Designing a minibinder against Zobellia gluconokinase

A tryptophan, flanked by smaller hydrophobic side chains and a scattering of glutamates, marks the site on Zobellia gluconokinase that this 76-residue minibinder faces. All structures and binding outcomes here are computed predictions, and none has been measured.

Target sequence: MERKDKFIVILVGVCGSGKSVVGEKVAQKLNIPFYDADAVFSEQLISDKQNTNAESSTWLPAITALIKEEFLKNGCVVSCSILKKEQRLQLAQDLDLPIDWVFMKGTYDEINQRLDKGLSQHQTESSLESDFQLLEIPKRALTVDISYSEQEMVDTILKYLARKYG

Starting binder sequence: SEEDDEELKELLTKLMIYMLRQYQKMRREFRKKHKENDEDEEELEEEEEKFLKEFQKKHKEIMKEFREILKERRRQ

Structure prediction before any mutation:
């Protein structure tokens, strides 16, 4: 993987889908920073998932500004549960930069099993149900199936980026 | 005023960016320190989860205080 290209990679998916673990390893391989928006803004993001009128939230402008700053350097990888298509479109419009969206795809049972193993303490079964009800599956994303190993998922993303920019 | 509210929103945005960068920096340092101490993977994950919860609690408190400041300024 060449480090000369500027990357904006955004991993999306329901809570507990492994966005942050996979995203961090991708960022390490690309030698660019990783930002975990869900970890930092978890209550605010939860409120947005449950309140359709929370679109004036400040977290979206903050992520947008951060990505612009990092794009002036070498880019970044961000994990963020942007489940609504409108929010993803707003982010893309505000950035006006090439984004590589990655969708962490999993069934309810697969993700619930991961949550039972303590992979995320902020997620409950009711929270996961809400995520799936809100999820609007992105059509312009690289889809990565969470049934594969962590290394296989990382390799899939890296190969995709290498093919696209390499 | 409307200009004052926009200035506060810009300040909040900068604070949120700062929190994202600080969390990333602290997480990197935390994992580096625990690698040096030869801790097993499961123990490291538990300590990272405790650190994350404390970080999110502080962020929640900061956001609550910021919202109170905005409400107070709008009453004036």
């Amino acid at each position: 993987m060449e480090r000369k290209d500027k990357f904006i990679v955004i991993l999306v998916g329901v809570c507990g889908s492994g966005k942050s673990v996979v995203g961090e390893k991708v960022a390490q391989k690309l030698n660019i920073p990783f930002y975990d928006a869900d970890a930092v803004f978890s209550e605010q993001l939860i409120s947005d998932k449950q309140n359709t009128n929370a679109e004036s939230s400040t977290w979206l402008p903050a992520i947008t500004a951060l990505i612009k700053e990092e794009f002036l350097k070498n880019g970044c990888v961000v994990s963020c549960s942007i489940l609504k298509k409108e929010q993803r479109l707003q982010l893309a419009q505000d950035l006006d930069l090439p984004i590589d969206w990655v969708f962490m795809k999993g069934t309810y049972d697969e993700i619930n099993q991961r949550l039972d193993k303590g992979l995320s303490q902020h997620q409950t079964e009711s929270s996961l149900e809400s995520d799936f009800q809100l999820l609007e599956i992105p059509k312009r994303a690289l889809t990565v199936d969470i049934s594969y190993s962590e290394q296989e998922m990382v390799d899939t993303i890296l190969k995709y980026l290498a093919r696209k920019y390499g | 005023s409307e200009e004052d509210d926009e200035e506060l929103k810009e300040l909040l945005t900068k604070l949120m960016i700062y929190m994202l960068r600080q969390y990333q920096k602290m997480r990197r340092e935390f994992r580096k320190k625990h690698k040096e101490n030869d801790e097993d993977e499961e123990e490291l994950e538990e300590e990272e989860e405790k650190f994350l919860k404390e970080f999110q609690k502080k962020h929640k408190e900061i956001m609550k205080e910021f919202r109170e400041i905005l409400k107070e300024r709008r009453r004036q």

The binder has two helices, and Met16 on the first rests against that tryptophan, the target's Trp59. Each mutant is made from the best design so far, called the parent, and compared with it.

1. Binder Met19, in the first helix, only grazes target Val40, while Lys60, in the second, lies against target Glu43 and forms a salt bridge with it. What does Met19Ala + Lys60Asn do? It is predicted to boost binding, and the mutant becomes the parent. Ala19 still grazes Val40. Asn60 stays against Glu43 and trades the salt bridge for a hydrogen bond to target Gln44, while binder His59 gains contacts with Val40 and Gln44. A short amide may suit this polar edge, though neither change is tested alone.

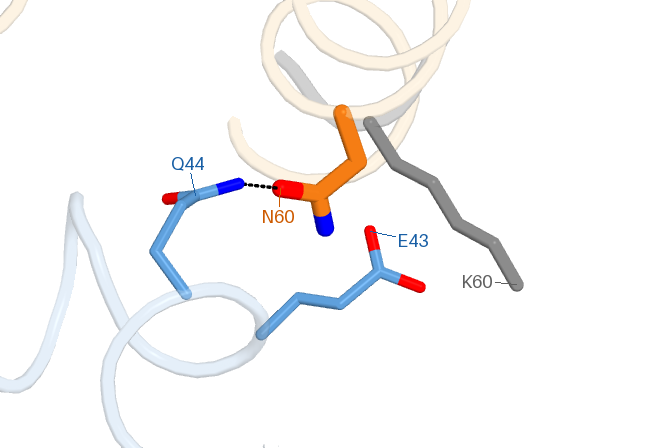
Lys60Asn beside target Glu43 and Gln44, with the old side chain gray, the new one orange and target residues blue. Throughout, dashed lines are the polar contacts of just the one model drawn; the text goes by what most predictions agree on, which may be fewer bonds.

2. In the first helix, Ile17 touches target Ala62, Ala65 and Leu66, whereas His34 has no lasting contact. How does Ile17Val + His34Phe fare? It ranks better, and both changes are kept. Val17 retains Ala62 and Leu66 but leaves Ala65, binder Thr13 loosens from Ala62, and Phe34 stays off the target. These contacts do not explain the gain.

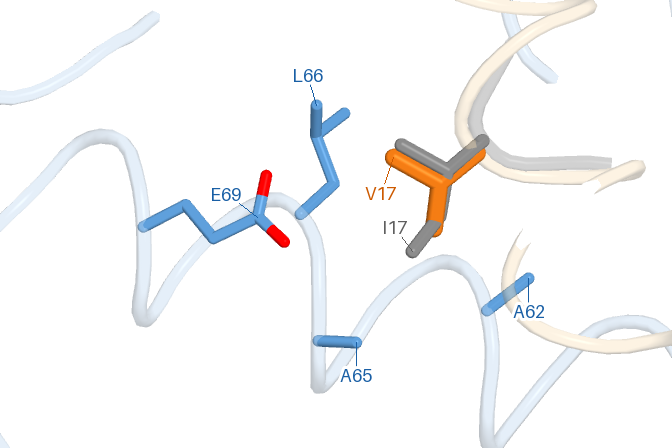
Ile17Val with target Ala62, Ala65, Leu66 and Glu69.

3. Binder Val17 meets target Ala62 and Leu66, and Leu20 nestles among Ala37, Val40, Phe41 and Leu66. On the second helix, Gln56 hydrogen-bonds to target Ser42 and the backbone of Ala39. What follows from Val17Ala + Leu20Phe + Gln56Glu? The result is a large predicted loss, so the parent stays. No reliable bound arrangement emerges. Alanine may leave a gap, phenylalanine may crowd its neighbors, and glutamate lacks the amide's hydrogen-bond donor, but their effects cannot be separated.

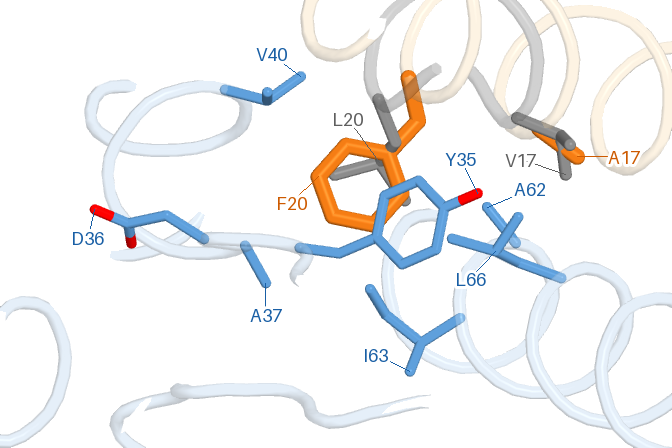
Leu20Phe and Val17Ala with target residues including Ala37, Val40, Ala62 and Leu66.

4. Glu49, in the second helix, touches and hydrogen-bonds to Gln121 in a target loop. Does removing its charge with Glu49Gln matter? The ranking hardly moves, and the change is dropped. Gln49 bonds to the backbone of Gln121 and to target His122, apparently an even exchange of polar contacts.

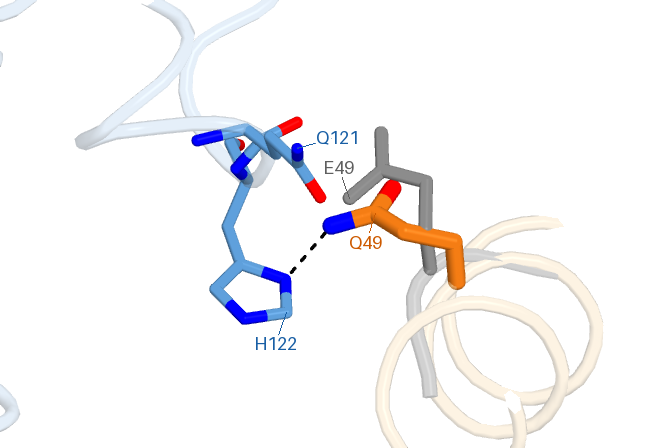
Glu49Gln with target Gln121 and His122.

5. His59, in the binder's second helix, leans on target Phe41. What is the effect of His59Phe? This mutant outperforms the parent in silico and replaces it. Phe59 reaches target Val40 and Gln44 as well as Phe41. The single change earns the credit, probably because a larger, nonpolar ring covers this hydrophobic surface better than imidazole does.

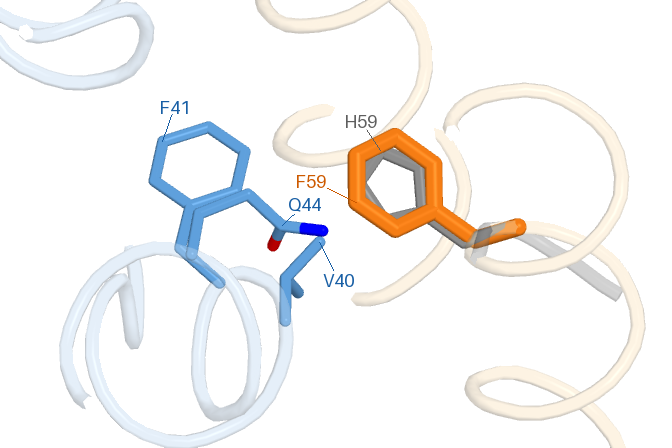
His59Phe with target Val40, Phe41 and Gln44.

6. Binder Phe59 now covers target Val40, Phe41 and Gln44, and Met63, a turn along, touches Gln44. How does Phe59Asn + Met63His compare? It ranks worse and is set aside. Asn59 hydrogen-bonds to the Val40 backbone, and His63 contacts target Leu45 and bonds to Thr58, while binder Asn60 loses its bond to Gln44. The new hydrogen bonds seem not to repay the lost packing.

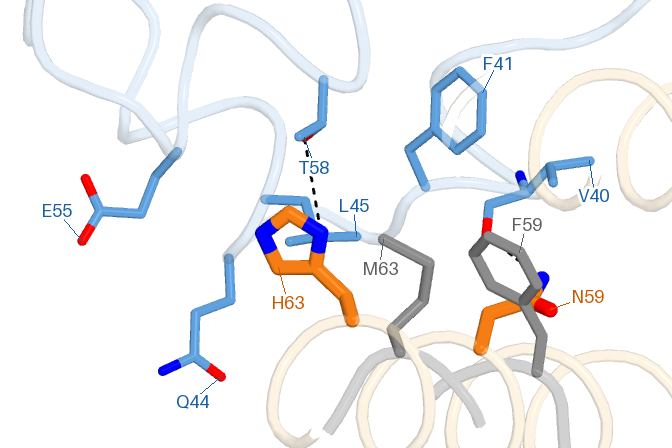
Met63His and Phe59Asn with target residues including Val40, Phe41, Gln44, Leu45 and Thr58.

7. Thr13, in the first helix, just brushes target Pro61, Ala62 and Ala65. What happens when Thr13Val swaps its hydroxyl for a methyl group? Predicted binding is essentially unchanged, so threonine remains. Val13 settles against Pro61 and Ala62, but this modest extra contact appears to count for little.

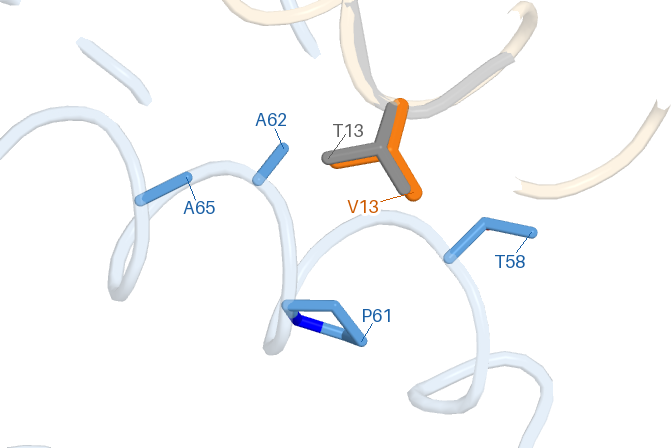
Thr13Val with target Thr58, Pro61, Ala62 and Ala65.

8. Arg21, in the first helix, lies against target Tyr35 and Leu66, hydrogen-bonds to Tyr35, and forms salt bridges with Glu69 and Glu70, close to the like-charged Lys73. Binder Gln56 bonds to target Ala39 and Ser42, and binder Asn60 touches Glu43 and bonds to Gln44. What comes of Arg21Phe + Gln56Leu + Asn60His? It is predicted to diminish binding sharply and is discarded. The binder can no longer be placed with confidence. Losing the charge pairs and hydrogen bonds of positions 21 and 56 together is a plausible cause.

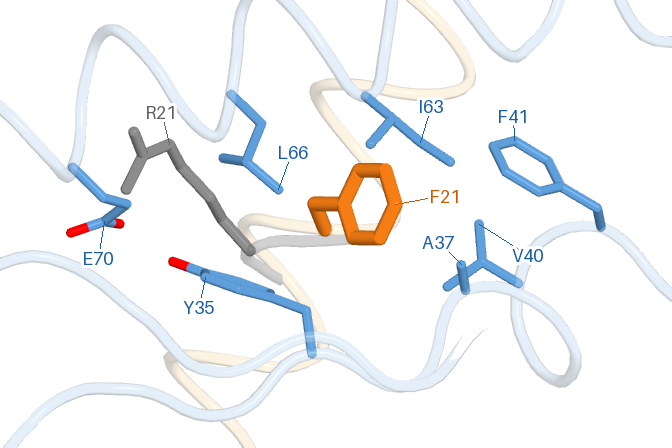
Arg21Phe with target residues including Tyr35, Leu66 and Glu70.

9. Tyr23, in the first helix, spans target Ala39 and Val40. How does a different ring perform in Tyr23His? It underperforms in silico, and tyrosine stays. His23 keeps only Val40. Binder Arg21 and Gln24 lose their packing against target Tyr35 and Phe34, respectively, although binder Asn60 gains a hydrogen bond to Glu43. The smaller, more polar ring probably covers this nonpolar spot less well.

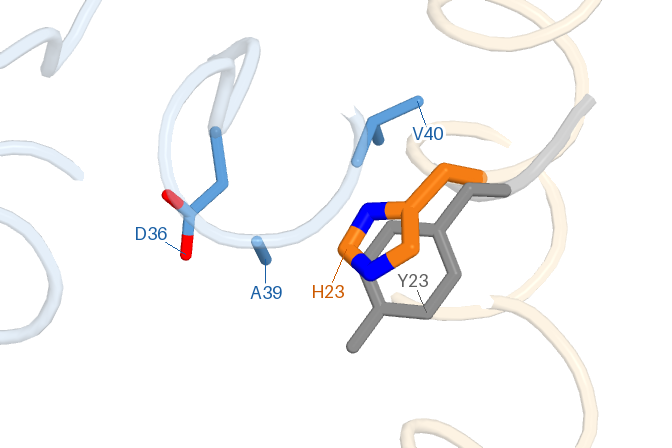
Tyr23His with target Asp36, Ala39 and Val40.

10. Binder Leu20 sits among target Ala37, Val40, Phe41 and Leu66, while its neighbor Arg21 engages Tyr35, Leu66, Glu69 and Glu70. Where does Leu20Tyr + Arg21Tyr rank? It ranks far worse, leaving the parent in place. With no trustworthy model of the complex, one can only infer that a bulky, hydroxyl-bearing ring fits poorly at position 20, that the salt bridges are missed, or both.

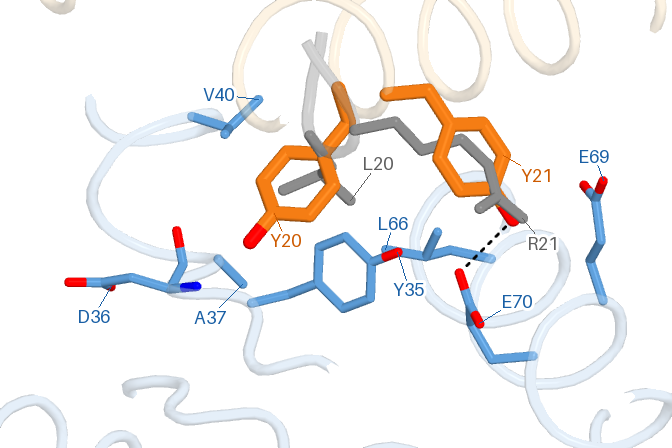
Leu20Tyr and Arg21Tyr with target residues including Tyr35, Val40, Leu66, Glu69 and Glu70.

11. Binder Leu20 occupies that same hydrophobic cluster, and Asn60 contacts target Glu43 and Gln44. What about Leu20Phe + Asn60Leu? The predicted loss is again large, and the mutant is dropped. Its position on the target is uncertain. Leu60 cannot make the side-chain bond to Gln44, but every mutant with a ring at position 20 has fared this badly. That suggests limited room there, although other changes always came along.

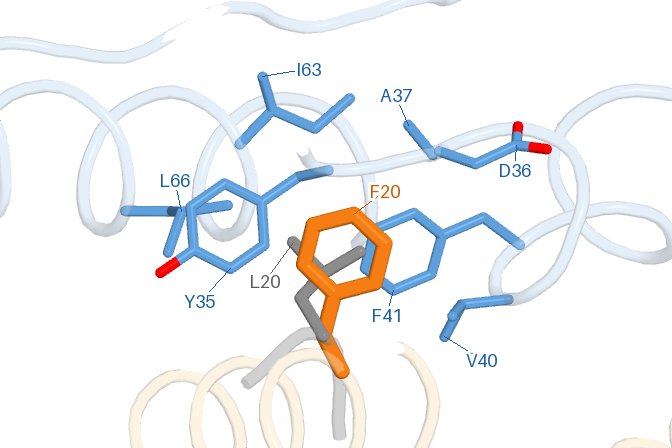
Leu20Phe with target residues including Ala37, Val40, Phe41 and Leu66.

12. Binder Phe59 rests on target Val40, Phe41 and Gln44. What does Phe59Asn do by itself? It is predicted to diminish binding, so phenylalanine is retained. Asn59 again bonds to the Val40 backbone, and binder Asn60 again loses its bond to Gln44. Elsewhere, binder Thr13 meets target Ala62 and binder Arg67 forms a salt bridge with target Glu55. Phenylalanine now outranks both histidine and asparagine, which points to nonpolar coverage as this position's job.

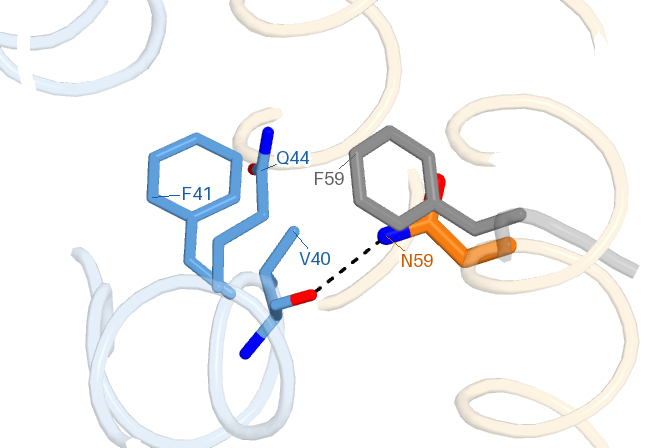
Phe59Asn with target Val40, Phe41 and Gln44.

13. Along the first helix, Leu12 touches target Thr58, Gln24 touches target Phe34, and Met26 has no steady partner. What results from Leu12Arg + Gln24Arg + Met26Leu? There is a predicted gain, and all three changes carry forward. Arg12 keeps Thr58, Arg24 lies along target Pro33 and Tyr35, and Leu26 remains off the interface. Binder Leu52 also picks up target His122. Neither arginine forms a salt bridge, so the long side chain at 24 may help through packing, but its share is unknown.

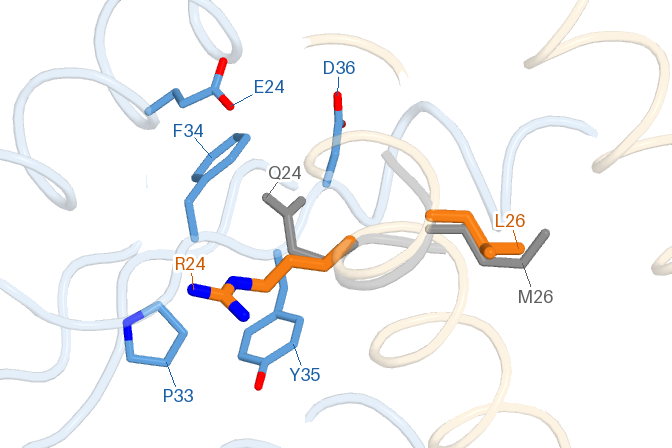
Gln24Arg and Met26Leu with target Glu24, Pro33, Phe34, Tyr35 and Asp36.

14. Neither Asp4 in the binder's first helix nor Glu41 in its second holds a contact with the target. Does Asp4Glu + Glu41Lys shift the ranking? The mutant comes out about level with the parent and is not adopted. Both new side chains stay clear of the target, which may be why even a charge reversal is tolerated. Binder Leu52 loses target His122 at no evident cost.

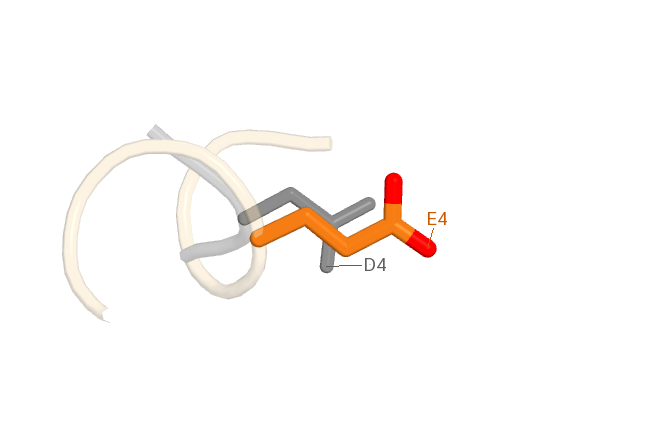
Asp4Glu, with no target residue near enough to be drawn.

15. Binder Tyr23 now rests on target Val40, Met63 skims target Gln44 and Thr58, and Lys64 has no stable contact. How does Tyr23His + Met63Val + Lys64Arg turn out? It underperforms in silico, and the parent stands. His23 keeps Val40, Val63 meets Gln44, and Arg64 forms a salt bridge with target Glu43. However, binder Met16, Arg21 and Leu52 lose packing against target Ala62, Tyr35 and Ala39, respectively. Tyr23His is the likeliest cause, since it also ranks worse alone.

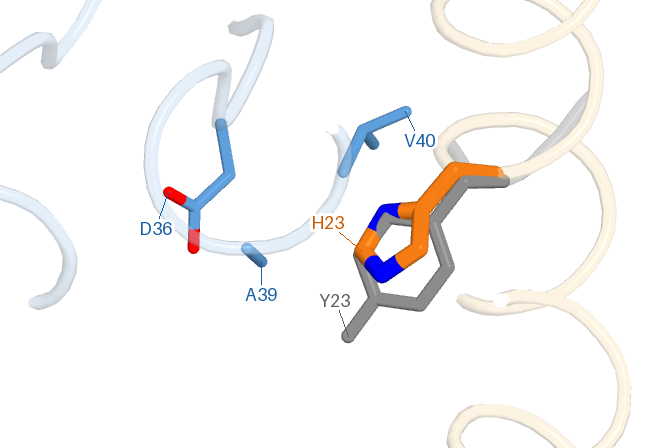
Tyr23His beside target Asp36, Ala39 and Val40.

The best design is mutant 13, which ranks far better than the start. It carries Leu12Arg + Ile17Val + Met19Ala + Gln24Arg + Met26Leu + His34Phe + His59Phe + Lys60Asn.

Final binder sequence: SEEDDEELKELRTKLMVYALRQYRKLRREFRKKFKENDEDEEELEEEEEKFLKEFQKKFNEIMKEFREILKERRRQ

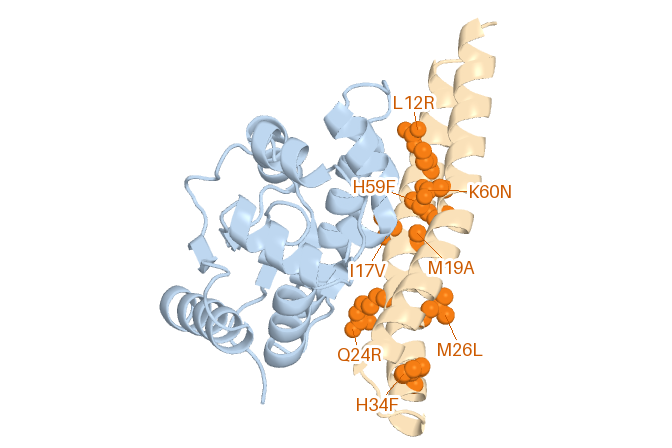
The final complex, with the target pale blue, the binder pale orange and side chains that differ from the start as orange spheres.

For this target, the predictions favor a hydrophobic center, with binder Met16, Val17 and Leu20 covering the surface around target Phe41, Trp59, Ala62 and Leu66. Position 20 appears to need an aliphatic side chain of about leucine's size. Large aromatic rings suit binder positions 23 and 59, which join Phe55 around target Val40, and these two preferences have the support of single changes.

Around that center, the favored design matches the target's polar groups. Binder Arg21 pairs with Glu69 and Glu70, binder Arg27 pairs with Glu24, and amides at binder positions 56 and 60 hydrogen-bond to Ala39, Ser42 and Gln44. Binder Arg24 adds packing against Pro33 and Tyr35. These roles rest on modelled contacts and combined changes, so they are less certain. The predictions argue against rings at position 20, against replacing Arg21 and Gln56 with nonpolar side chains, and against giving up aromatic packing at 23 or 59 for a smaller polar group, even one that makes a new hydrogen bond.